Fitting an antibody to a TfoX/Sxy family protein

A lone tryptophan sits on a helix of this bacterial TfoX/Sxy family protein, at a site that mixes hydrophobic side chains with acidic ones. The binder is an antibody Fv, with each chain numbered sequentially rather than by an antibody scheme.

Target sequence: MTTSSFVEFILDQLDGLPDVVSKRMFGGHGLYAGGVFIGIFADGLLYLKTDTTTRQPYIEAGMGPFQFQEKTLKNYYQVPVDVLEDTDTLKSWAQQSIKVAQAG

Starting design: VH: QVQLVQSGAEVKKPGASVKVSCKAFGYTLTNDLIHWVRQAPGQGLEWVGWINIKDGYTRYAQKFQGRVTMTRDTSISTAYMELSRLRSDDTAVYYCARRNLTVYRYPKFYWGQGTMVTVSS VL: DIQMTQSPSSVSASVGDRVTIACQASQSISKHLNWYQQRPGKAPQLLIYKASNLESGVPSRFSGSGSGTDFTLTINSLQPEDFATYYCQQYRLGALTFGGGTKLEIK

The two are predicted to dock like this:
Amino acid sequence: MTTSSFVEFILDQLDGLPDVVSKRMFGGHGLYAGGVFIGIFADGLLYLKTDTTTRQPYIEAGMGPFQFQEKTLKNYYQVPVDVLEDTDTLKSWAQQSIKVAQAG
Amino acid sequence: QVQLVQSGAEVKKPGASVKVSCKAFGYTLTNDLIHWVRQAPGQGLEWVGWINIKDGYTRYAQKFQGRVTMTRDTSISTAYMELSRLRSDDTAVYYCARRNLTVYRYPKFYWGQGTMVTVSS
Amino acid sequence: DIQMTQSPSSVSASVGDRVTIACQASQSISKHLNWYQQRPGKAPQLLIYKASNLESGVPSRFSGSGSGTDFTLTINSLQPEDFATYYCQQYRLGALTFGGGTKLEIK
């Protein structure tokens, strides 16, 4: 699956969330919903914004934070493949990310 | 391709501890989980837990909470499982199994050869 | 935790038979289920991934089906080399849970 195809797949999975778009950014694509930045596409993976109240399911799935050029973005965690392919769960996690982004 | 080579067979007495190693060859463990799965003689497969190689976080099956410790040494691409307060029903073959976190289609597991741990008085 | 119930625990069959092995999850796991074959003294070998996809090199007489909670492994036209134990394994949300296994004995 190409990078462009992966982004389009995820956007299709998130259909029904408010104003879901991707925008090109340094090293990949940013994921936006309702005008807020909620996630990162990089290296064929999706990372969603988390906080201490939403992060545990990612950690228990064995996922880690986004790293770019030796820096760790502690608030963005990789989405596991089984969630990427489960539309209801992916939407639920993205909704949590929207709330996290709106609160901060 | 990736080979996982585990430490050799162990014979232990009840109450002792055992530490099994799992070393990757032909690949450096980075964005990987190492699962540990055991199989008692004539029995099925039982998940023990995993360690995330990058950050050292662990998740253990409830049955093993308080008796198992998983660690890793990233400099030598090696994961470890230590099981304490051994009892006879811990006699099993212990497998490590690698899951690569950068593969987004499905989690494929690469298995070590197994380590026989025998607990007898 | 997601429990996996596998049946039957053993089956005795003849070469050429069709064998069906079932696995049931305690809650939906979508298609996040693998099937393994284990020969005596060996580590498990992947047969089917994501419920229905054959792993490279697996004979086409093996097939998997199901989604949600109910899954089936089918062996069409059983061969002598298919004597082994078969396990289902779910991988949803990080914890692994295995079925209890099905020992296939060839008459």
């Amino acid at each position: 699956m190409t990078t462009s195809s992966f982004v389009e797949f995820i956007l299709d999975q998130l259909d029904g969330l408010p104003d879901v778009v991707s925008k090109r950014m340094f090293g990949g694509h940013g994921l936006y919903a309702g005008g807020v930045f909620i996630g990162i596409f990089a290296d064929g993976l999706l990372y969603l914004k988390t906080d201490t109240t939403t992060r545990q399911p990612y950690i228990e799935a064995g996922m880690g934070p986004f790293q770019f050029q030796e820096k760790t973005l502690k608030n963005y965690y990789q989405v596991p493949v089984d969630v990427l392919e489960d539309t209801d769960t992916l939407k639920s996690w993205a909704q949590q990310s929207i709330k996290v982004a709106q609160a901060g | 391709q990736v080979q996982l080579v585990q430490s050799g067979a162990e014979v232990k007495k009840p109450g002792a501890s055992v530490k099994v190693s799992c070393k990757a060859f032909g690949y450096t463990l980075t964005n990987d989980l190492i699962h540990w799965v055991r199989q008692a003689p004539g029995q099925g497969l039982e998940w023990v837990g995993w360690i995330n190689i990058k950050d050292g976080y662990t998740r253990y099956a409830q049955k093993f909470q308080g008796r198992v410790t998983m660690t890793r040494d990233t400099s030598i691409s090696t994961a470890y499982m230590e099981l304490s307060r051994l009892r006879s029903d811990d006699t099993a073959v212990y497998y490590c199994a690698r899951r690569n976190l950068t593969v987004y289609r499905y989690p494929k597991f690469y298995w070590g050869q197994g380590t026989m741990v025998t607990v007898s008085s | 935790d997601i429990q996996m119930t596998q049946s039957p625990s053993s089956v005795s069959a003849s070469v050429g038979d069709r064998v069906t092995i079932a696995c049931q999850a305690s809650q939906s796991i979508s298609k996040h289920l693998n099937w393994y074959q284990q020969r005596p003294g060996k580590a498990p070998q992947l047969l089917i991934y994501k419920a229905s996809n054959l792993e490279s090199g697996v004979p086409s007489r093996f097939s998997g089906s199901g989604s949600g909670t109910d899954f089936t492994l089918t062996i069409n036209s059983l061969q002598p080399e298919d004597f082994a134990t078969y396990y289902c394994q779910q991988y949803r949300l990080g914890a692994l849970t295995f079925g209890g296994g099905t020992k296939l004995e060839i008459k």

Every structure and outcome here is computed, and none is measured at the bench.

Q: The starting design has no reliable pose, so its contacts are unknown. Is the heavy-chain L33N+R105V variant going to bind the target worse?

A: Yes, worse, the prediction says. These edits in CDR-H1 and CDR-H3 leave the pose uncertain, so no contacts explain the decline.

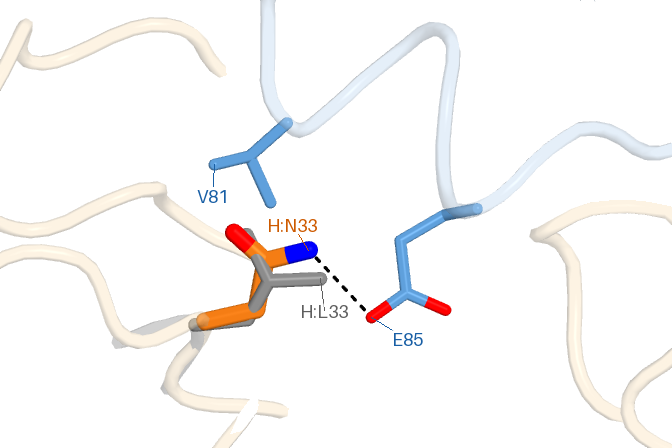
Heavy-chain L33N near target Val81 and Glu85, with the old binder laid onto the new pose (old side chain gray, new orange, target blue). These views use one predicted model apiece and draw its polar contacts as dashes; only those that persist from model to model count as bonds in the text.

Q: Is the starting design, with its unsettled pose, improved by heavy-chain V103G + light-chain H32S?

A: It appears so, by a large predicted margin, and this becomes the best design so far. A pose emerges in which heavy-chain Gly103 in CDR-H3 grazes target Asp43, Gly44 and Leu45, while light-chain Ser32 in CDR-L1 brushes target Asp82. Smaller residues may let the loops settle closer, though neither edit can be credited alone.

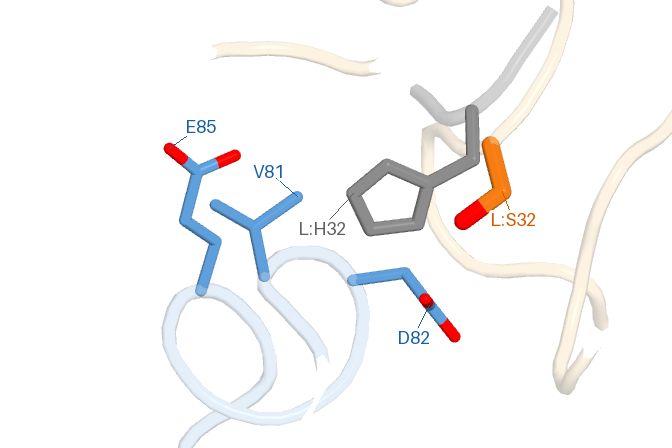
Light-chain H32S with target Val81, Asp82 and Glu85.

Q: Light-chain Leu93 in CDR-L3 rests against target Trp93 and makes a backbone hydrogen bond to target Asp82. With L93R, would the binder hold on more firmly?

A: No, it is predicted to hold far less firmly. The pose becomes unreliable, probably because a charged arginine is a poor substitute for leucine against the tryptophan ring.

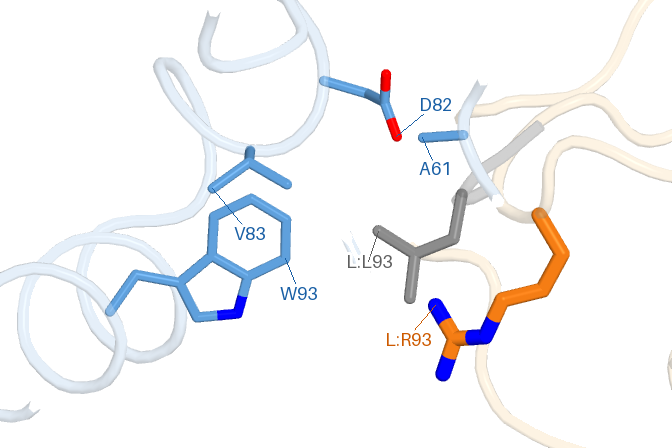
Light-chain L93R with target Asp82, Val83 and Trp93.

Q: Heavy-chain Tyr104 in CDR-H3 nestles among target Met1, Phe6, Val81, Leu84 and Glu85. It hydrogen-bonds to that glutamate and, backbone to backbone, to target Gly44. Is Y104F an improvement over the best design so far?

A: No, it is a predicted step backward. Phenylalanine keeps most of the packing but loses target Met1 and both hydrogen bonds. Heavy-chain Tyr106 picks up target Glu85, apparently without making up for the missing hydroxyl.

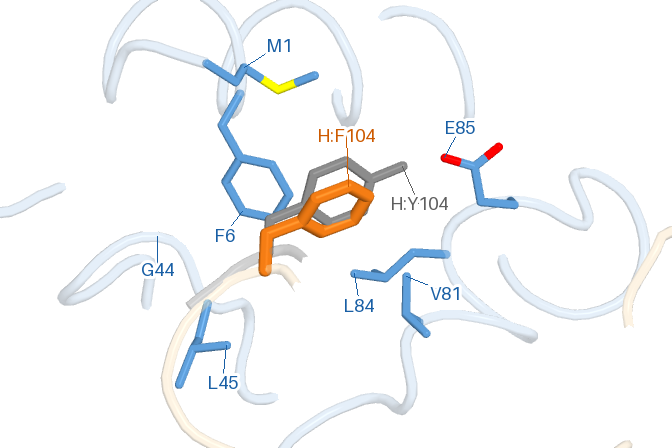
Heavy-chain Y104F with target Met1, Phe6, Gly44 and Glu85.

Q: Heavy-chain Leu33 in CDR-H1 lies against target Gly62. Is L33M worth making?

A: Probably not; binding is predicted to fall sharply. No dependable pose remains. Branched leucine may fit this target loop better than the longer, more flexible methionine.

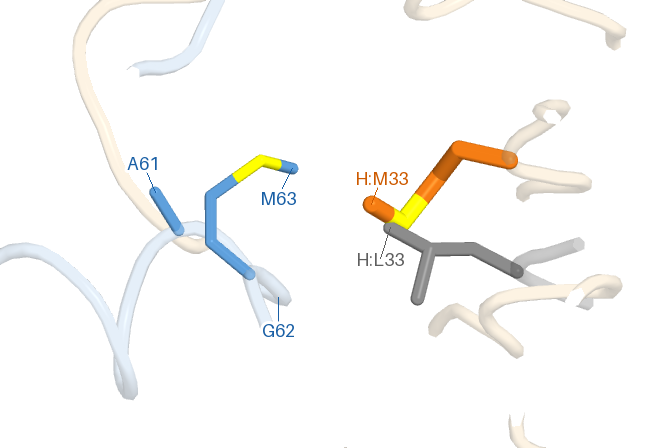
Heavy-chain L33M with target Ala61, Gly62 and Met63.

Q: Heavy-chain Gly103 lightly touches target Asp43, Gly44 and Leu45. Is the G103W variant going to bind worse?

A: Yes, far worse in the prediction. The binder no longer finds a clear pose, which suggests that the loop cannot accommodate so large a ring here.

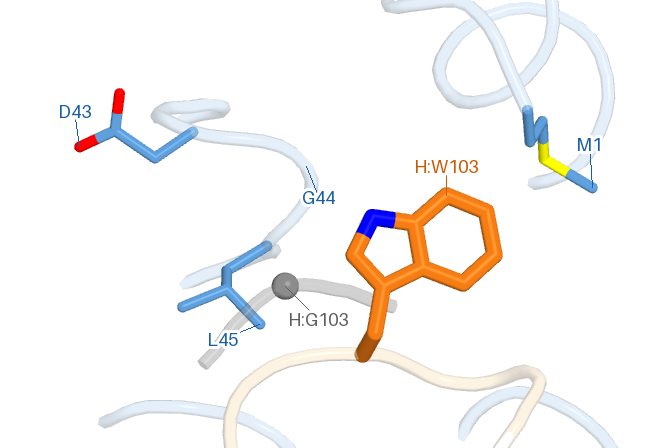
Heavy-chain G103W laid onto the earlier design's pose, with target Asp43, Gly44 and Leu45.

Q: Light-chain Ser30 in CDR-L1 just reaches target Asp86, and light-chain Gly94 in CDR-L3 skims target Glu60 and Ala61. Is the binder improved by S30R+G94Y?

A: It appears not; predicted binding worsens greatly. The pose turns uncertain. Arginine might seem suited to an acidic neighbor, but both edits add bulk, and either could crowd the interface.

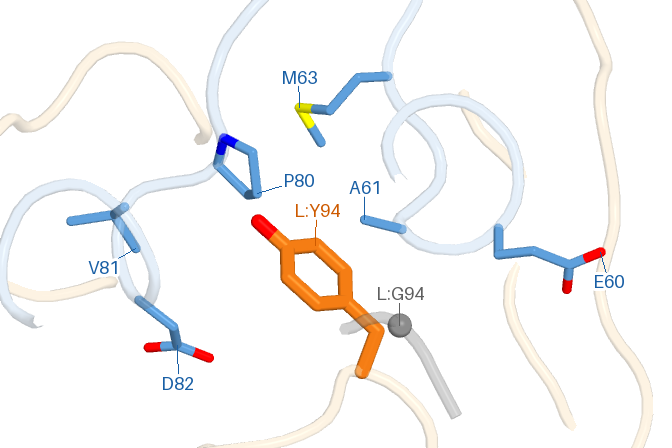
Light-chain G94Y with target Glu60, Ala61 and Asp82.

Q: If G103Y replaced heavy-chain Gly103, beside target Asp43, Gly44 and Leu45, would the grip be firmer?

A: No, the computed grip is far weaker. The new tyrosine finds no lasting contact, and heavy-chain Tyr104 loses its hydrogen bonds to target Gly44 and Glu85, along with its packing against the latter. Glycine's small size or backbone freedom probably helps its neighbor seat.

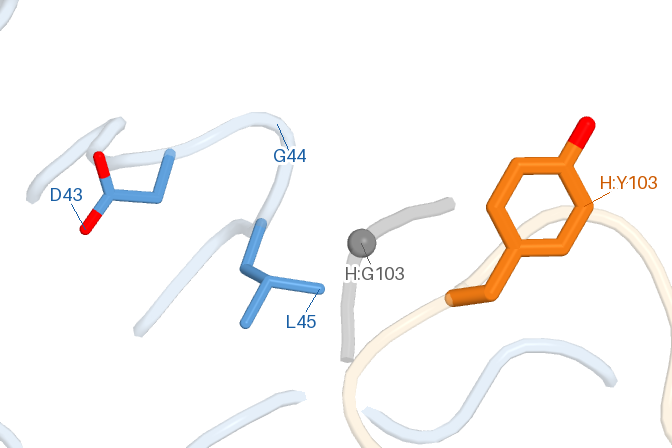
Heavy-chain G103Y with target Asp43, Gly44 and Leu45.

Q: Heavy-chain Asp55 in CDR-H2 has no consistent contact with the target. Is D55V an improvement over the best design so far?

A: Yes, a predicted improvement, and the edit is carried forward. Valine only grazes target Gly64 and Pro65, but contacts appear elsewhere. Heavy-chain Asn31 hydrogen-bonds to target Gln78, while heavy-chain Trp50 and Lys54 settle against target Ile59 and Gln67, respectively. Removing a negative charge may ease the approach to an acidic surface.

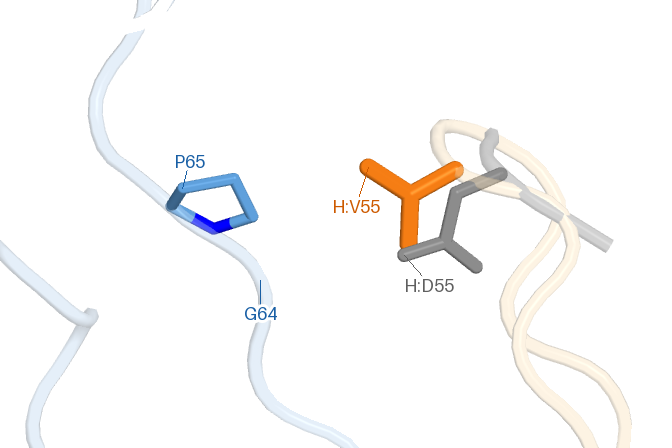
Heavy-chain D55V with target Gly64 and Pro65.

Q: Heavy-chain Thr102 in CDR-H3 makes glancing contact with target Leu45. Is T102A worth making?

A: Not for binding; no real change is expected, so threonine stays. Alanine keeps the same light touch, suggesting that the hydroxyl contributes little.

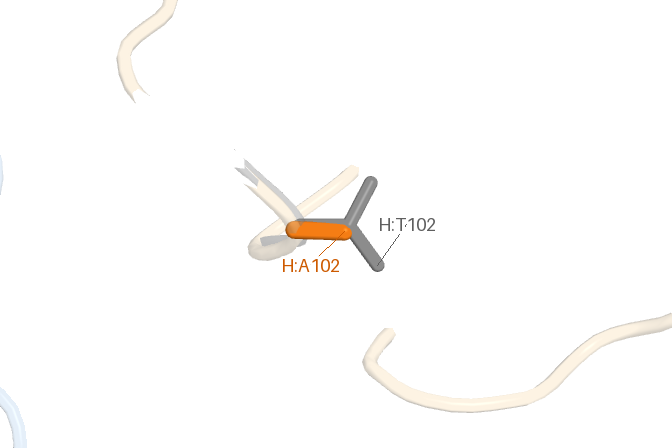
Heavy-chain T102A, with no target residue close enough to draw.

Q: Heavy-chain Tyr57 in CDR-H2 leans on target Ile59 and hydrogen-bonds to target Tyr77. Heavy-chain Tyr104 keeps its earlier contacts and now also reaches target Phe9. Is Y57N+Y104P going to bind worse?

A: Yes, predicted binding is far worse. The asparagine merely brushes target Ile59, the proline has no stable contact, and heavy-chain Asn31 loses its bond to target Gln78. Losing two aromatic rings probably strips away packing, though this variant cannot divide the blame.

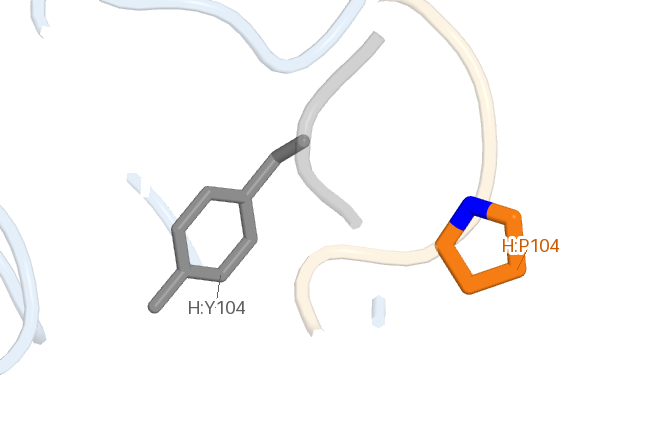
Heavy-chain Y104P, with the old binder laid onto the new pose and no target residue close enough to draw.

Q: Heavy-chain Leu101 in CDR-H3 presses on target Met63 and makes a backbone hydrogen bond to target Gln78, while heavy-chain Gly103 skims target Asp43 through Leu45. Is the binder improved by L101V+G103Q?

A: It appears not; modelled binding drops steeply. Valine trades leucine's contacts for faint ones with target Leu45, Gln78 and Val81, and glutamine finds no steady partner. Heavy-chain Arg105 gains target Phe9, but heavy-chain Trp50 and Lys54 lose packing against target Ile59, Glu60 and Gln67. The interface seems to shift, and either edit could be responsible.

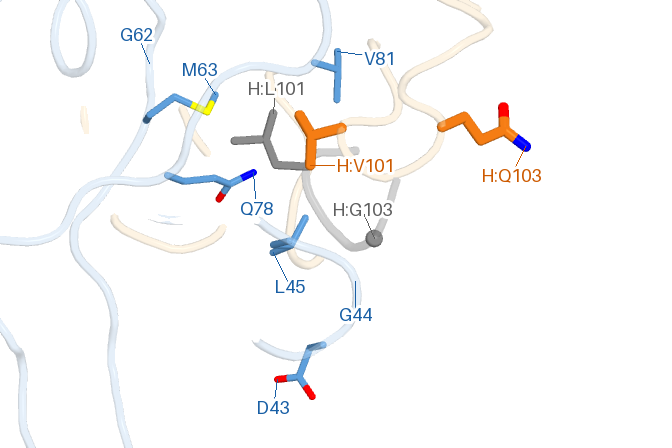
Heavy-chain L101V+G103Q with target Leu45, Met63, Gln78 and Val81.

Q: Heavy-chain Tyr104 covers the hydrophobic patch around target Phe6 and bonds to target Gly44 and Glu85. With Y104L, would the binder hold on more firmly?

A: No, far less firmly, as predicted. Leucine retains only target Phe6. Heavy-chain Lys54 and Tyr57 lose their packing, and light-chain Arg92 loses its bond to the backbone of target Asp82. Hydrophobicity alone seems insufficient without tyrosine's reach and polar tip.

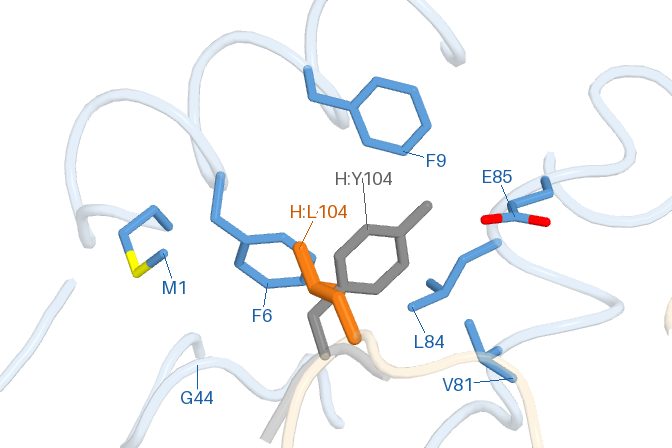
Heavy-chain Y104L with target Phe6, Phe9, Gly44 and Glu85.

Q: Heavy-chain Pro107 in CDR-H3 sits against target Val81. Light-chain Arg92 in CDR-L3 packs against target Asp86, forms a salt bridge with it, and hydrogen-bonds to target Thr89 and the target Asp82 backbone. Is heavy-chain P107W + light-chain R92K an improvement?

A: No, the prediction is a step backward. Lysine keeps only the salt bridge, and tryptophan makes no lasting contact. Heavy-chain Tyr106 gains target Val81, Asp82 and Glu85, while heavy-chain Trp50 and Lys54 lose packing. Arginine's forked tip probably serves more partners than lysine can, but the bulky tryptophan may also be at fault.

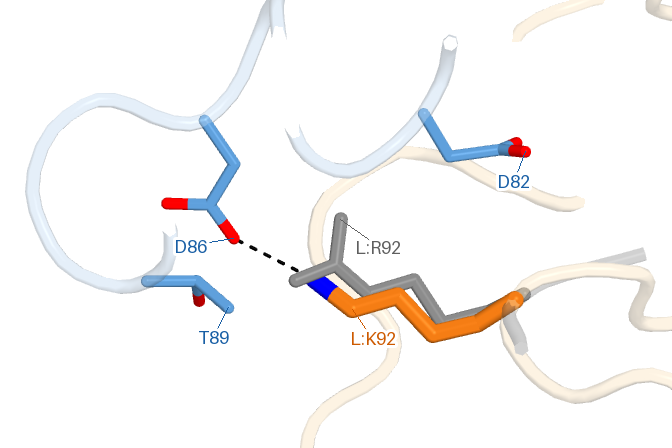
Light-chain R92K with target Asp82, Asp86 and Thr89.

Q: Heavy-chain Tyr104 spans the target's hydrophobic patch, with hydrogen bonds to target Gly44 and Glu85. Is Y104P worth making on its own?

A: Probably not; a large fall in binding is predicted. Proline touches only target Phe6 and Gly44, and light-chain Arg92 loses its bond to target Asp82. Proline lacks an aromatic ring, a hydroxyl and a backbone NH, which likely explains why this edit is damaging even without heavy-chain Y57N.

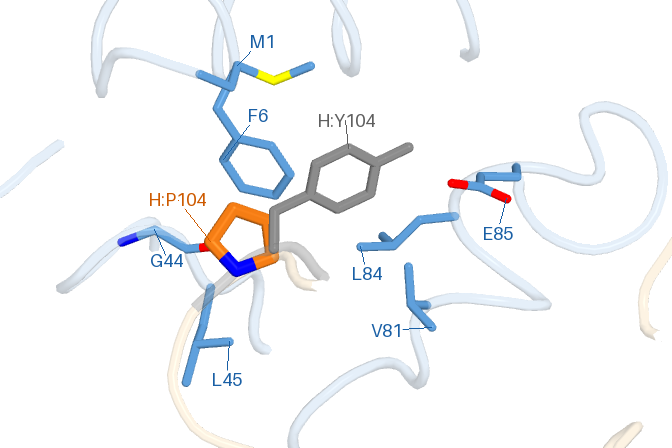
Heavy-chain Y104P with target Phe6, Gly44 and Glu85.

The best design overall carries heavy-chain D55V+V103G and light-chain H32S. It has a confidently modelled interface and is predicted to bind far better than the start.

Final design: VH: QVQLVQSGAEVKKPGASVKVSCKAFGYTLTNDLIHWVRQAPGQGLEWVGWINIKVGYTRYAQKFQGRVTMTRDTSISTAYMELSRLRSDDTAVYYCARRNLTGYRYPKFYWGQGTMVTVSS VL: DIQMTQSPSSVSASVGDRVTIACQASQSISKSLNWYQQRPGKAPQLLIYKASNLESGVPSRFSGSGSGTDFTLTINSLQPEDFATYYCQQYRLGALTFGGGTKLEIK

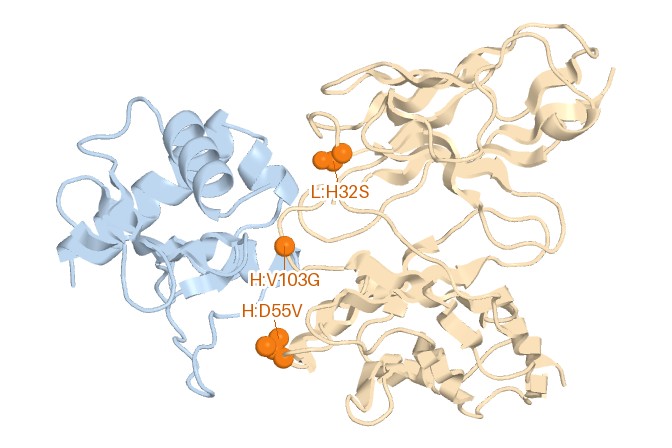
The final complex, with the target pale blue, the binder pale orange and side chains that differ from the start as orange spheres.

The predictions favor a tyrosine at heavy-chain 104, with its ring among target Met1, Phe6, Phe9, Val81 and Leu84 and its hydrogen bonds to target Gly44 and Glu85. Phenylalanine there fares worse, and leucine and proline far worse. They also favor glycine at heavy-chain 103, leucine at heavy-chain 33 against target Gly62, leucine at light-chain 93 against target Trp93, and valine over aspartate at heavy-chain 55.

Heavy-chain Tyr57, Leu101 and Pro107 and light-chain Arg92 look worth keeping, as do the small residues at light-chain 30, 32 and 94, although that evidence comes only from paired edits. Heavy-chain 102 tolerates alanine. Above all, the predictions argue against bulk at heavy-chain 103, against losing the tyrosine beside it, and against assuming that an added arginine will help simply because the target is acidic.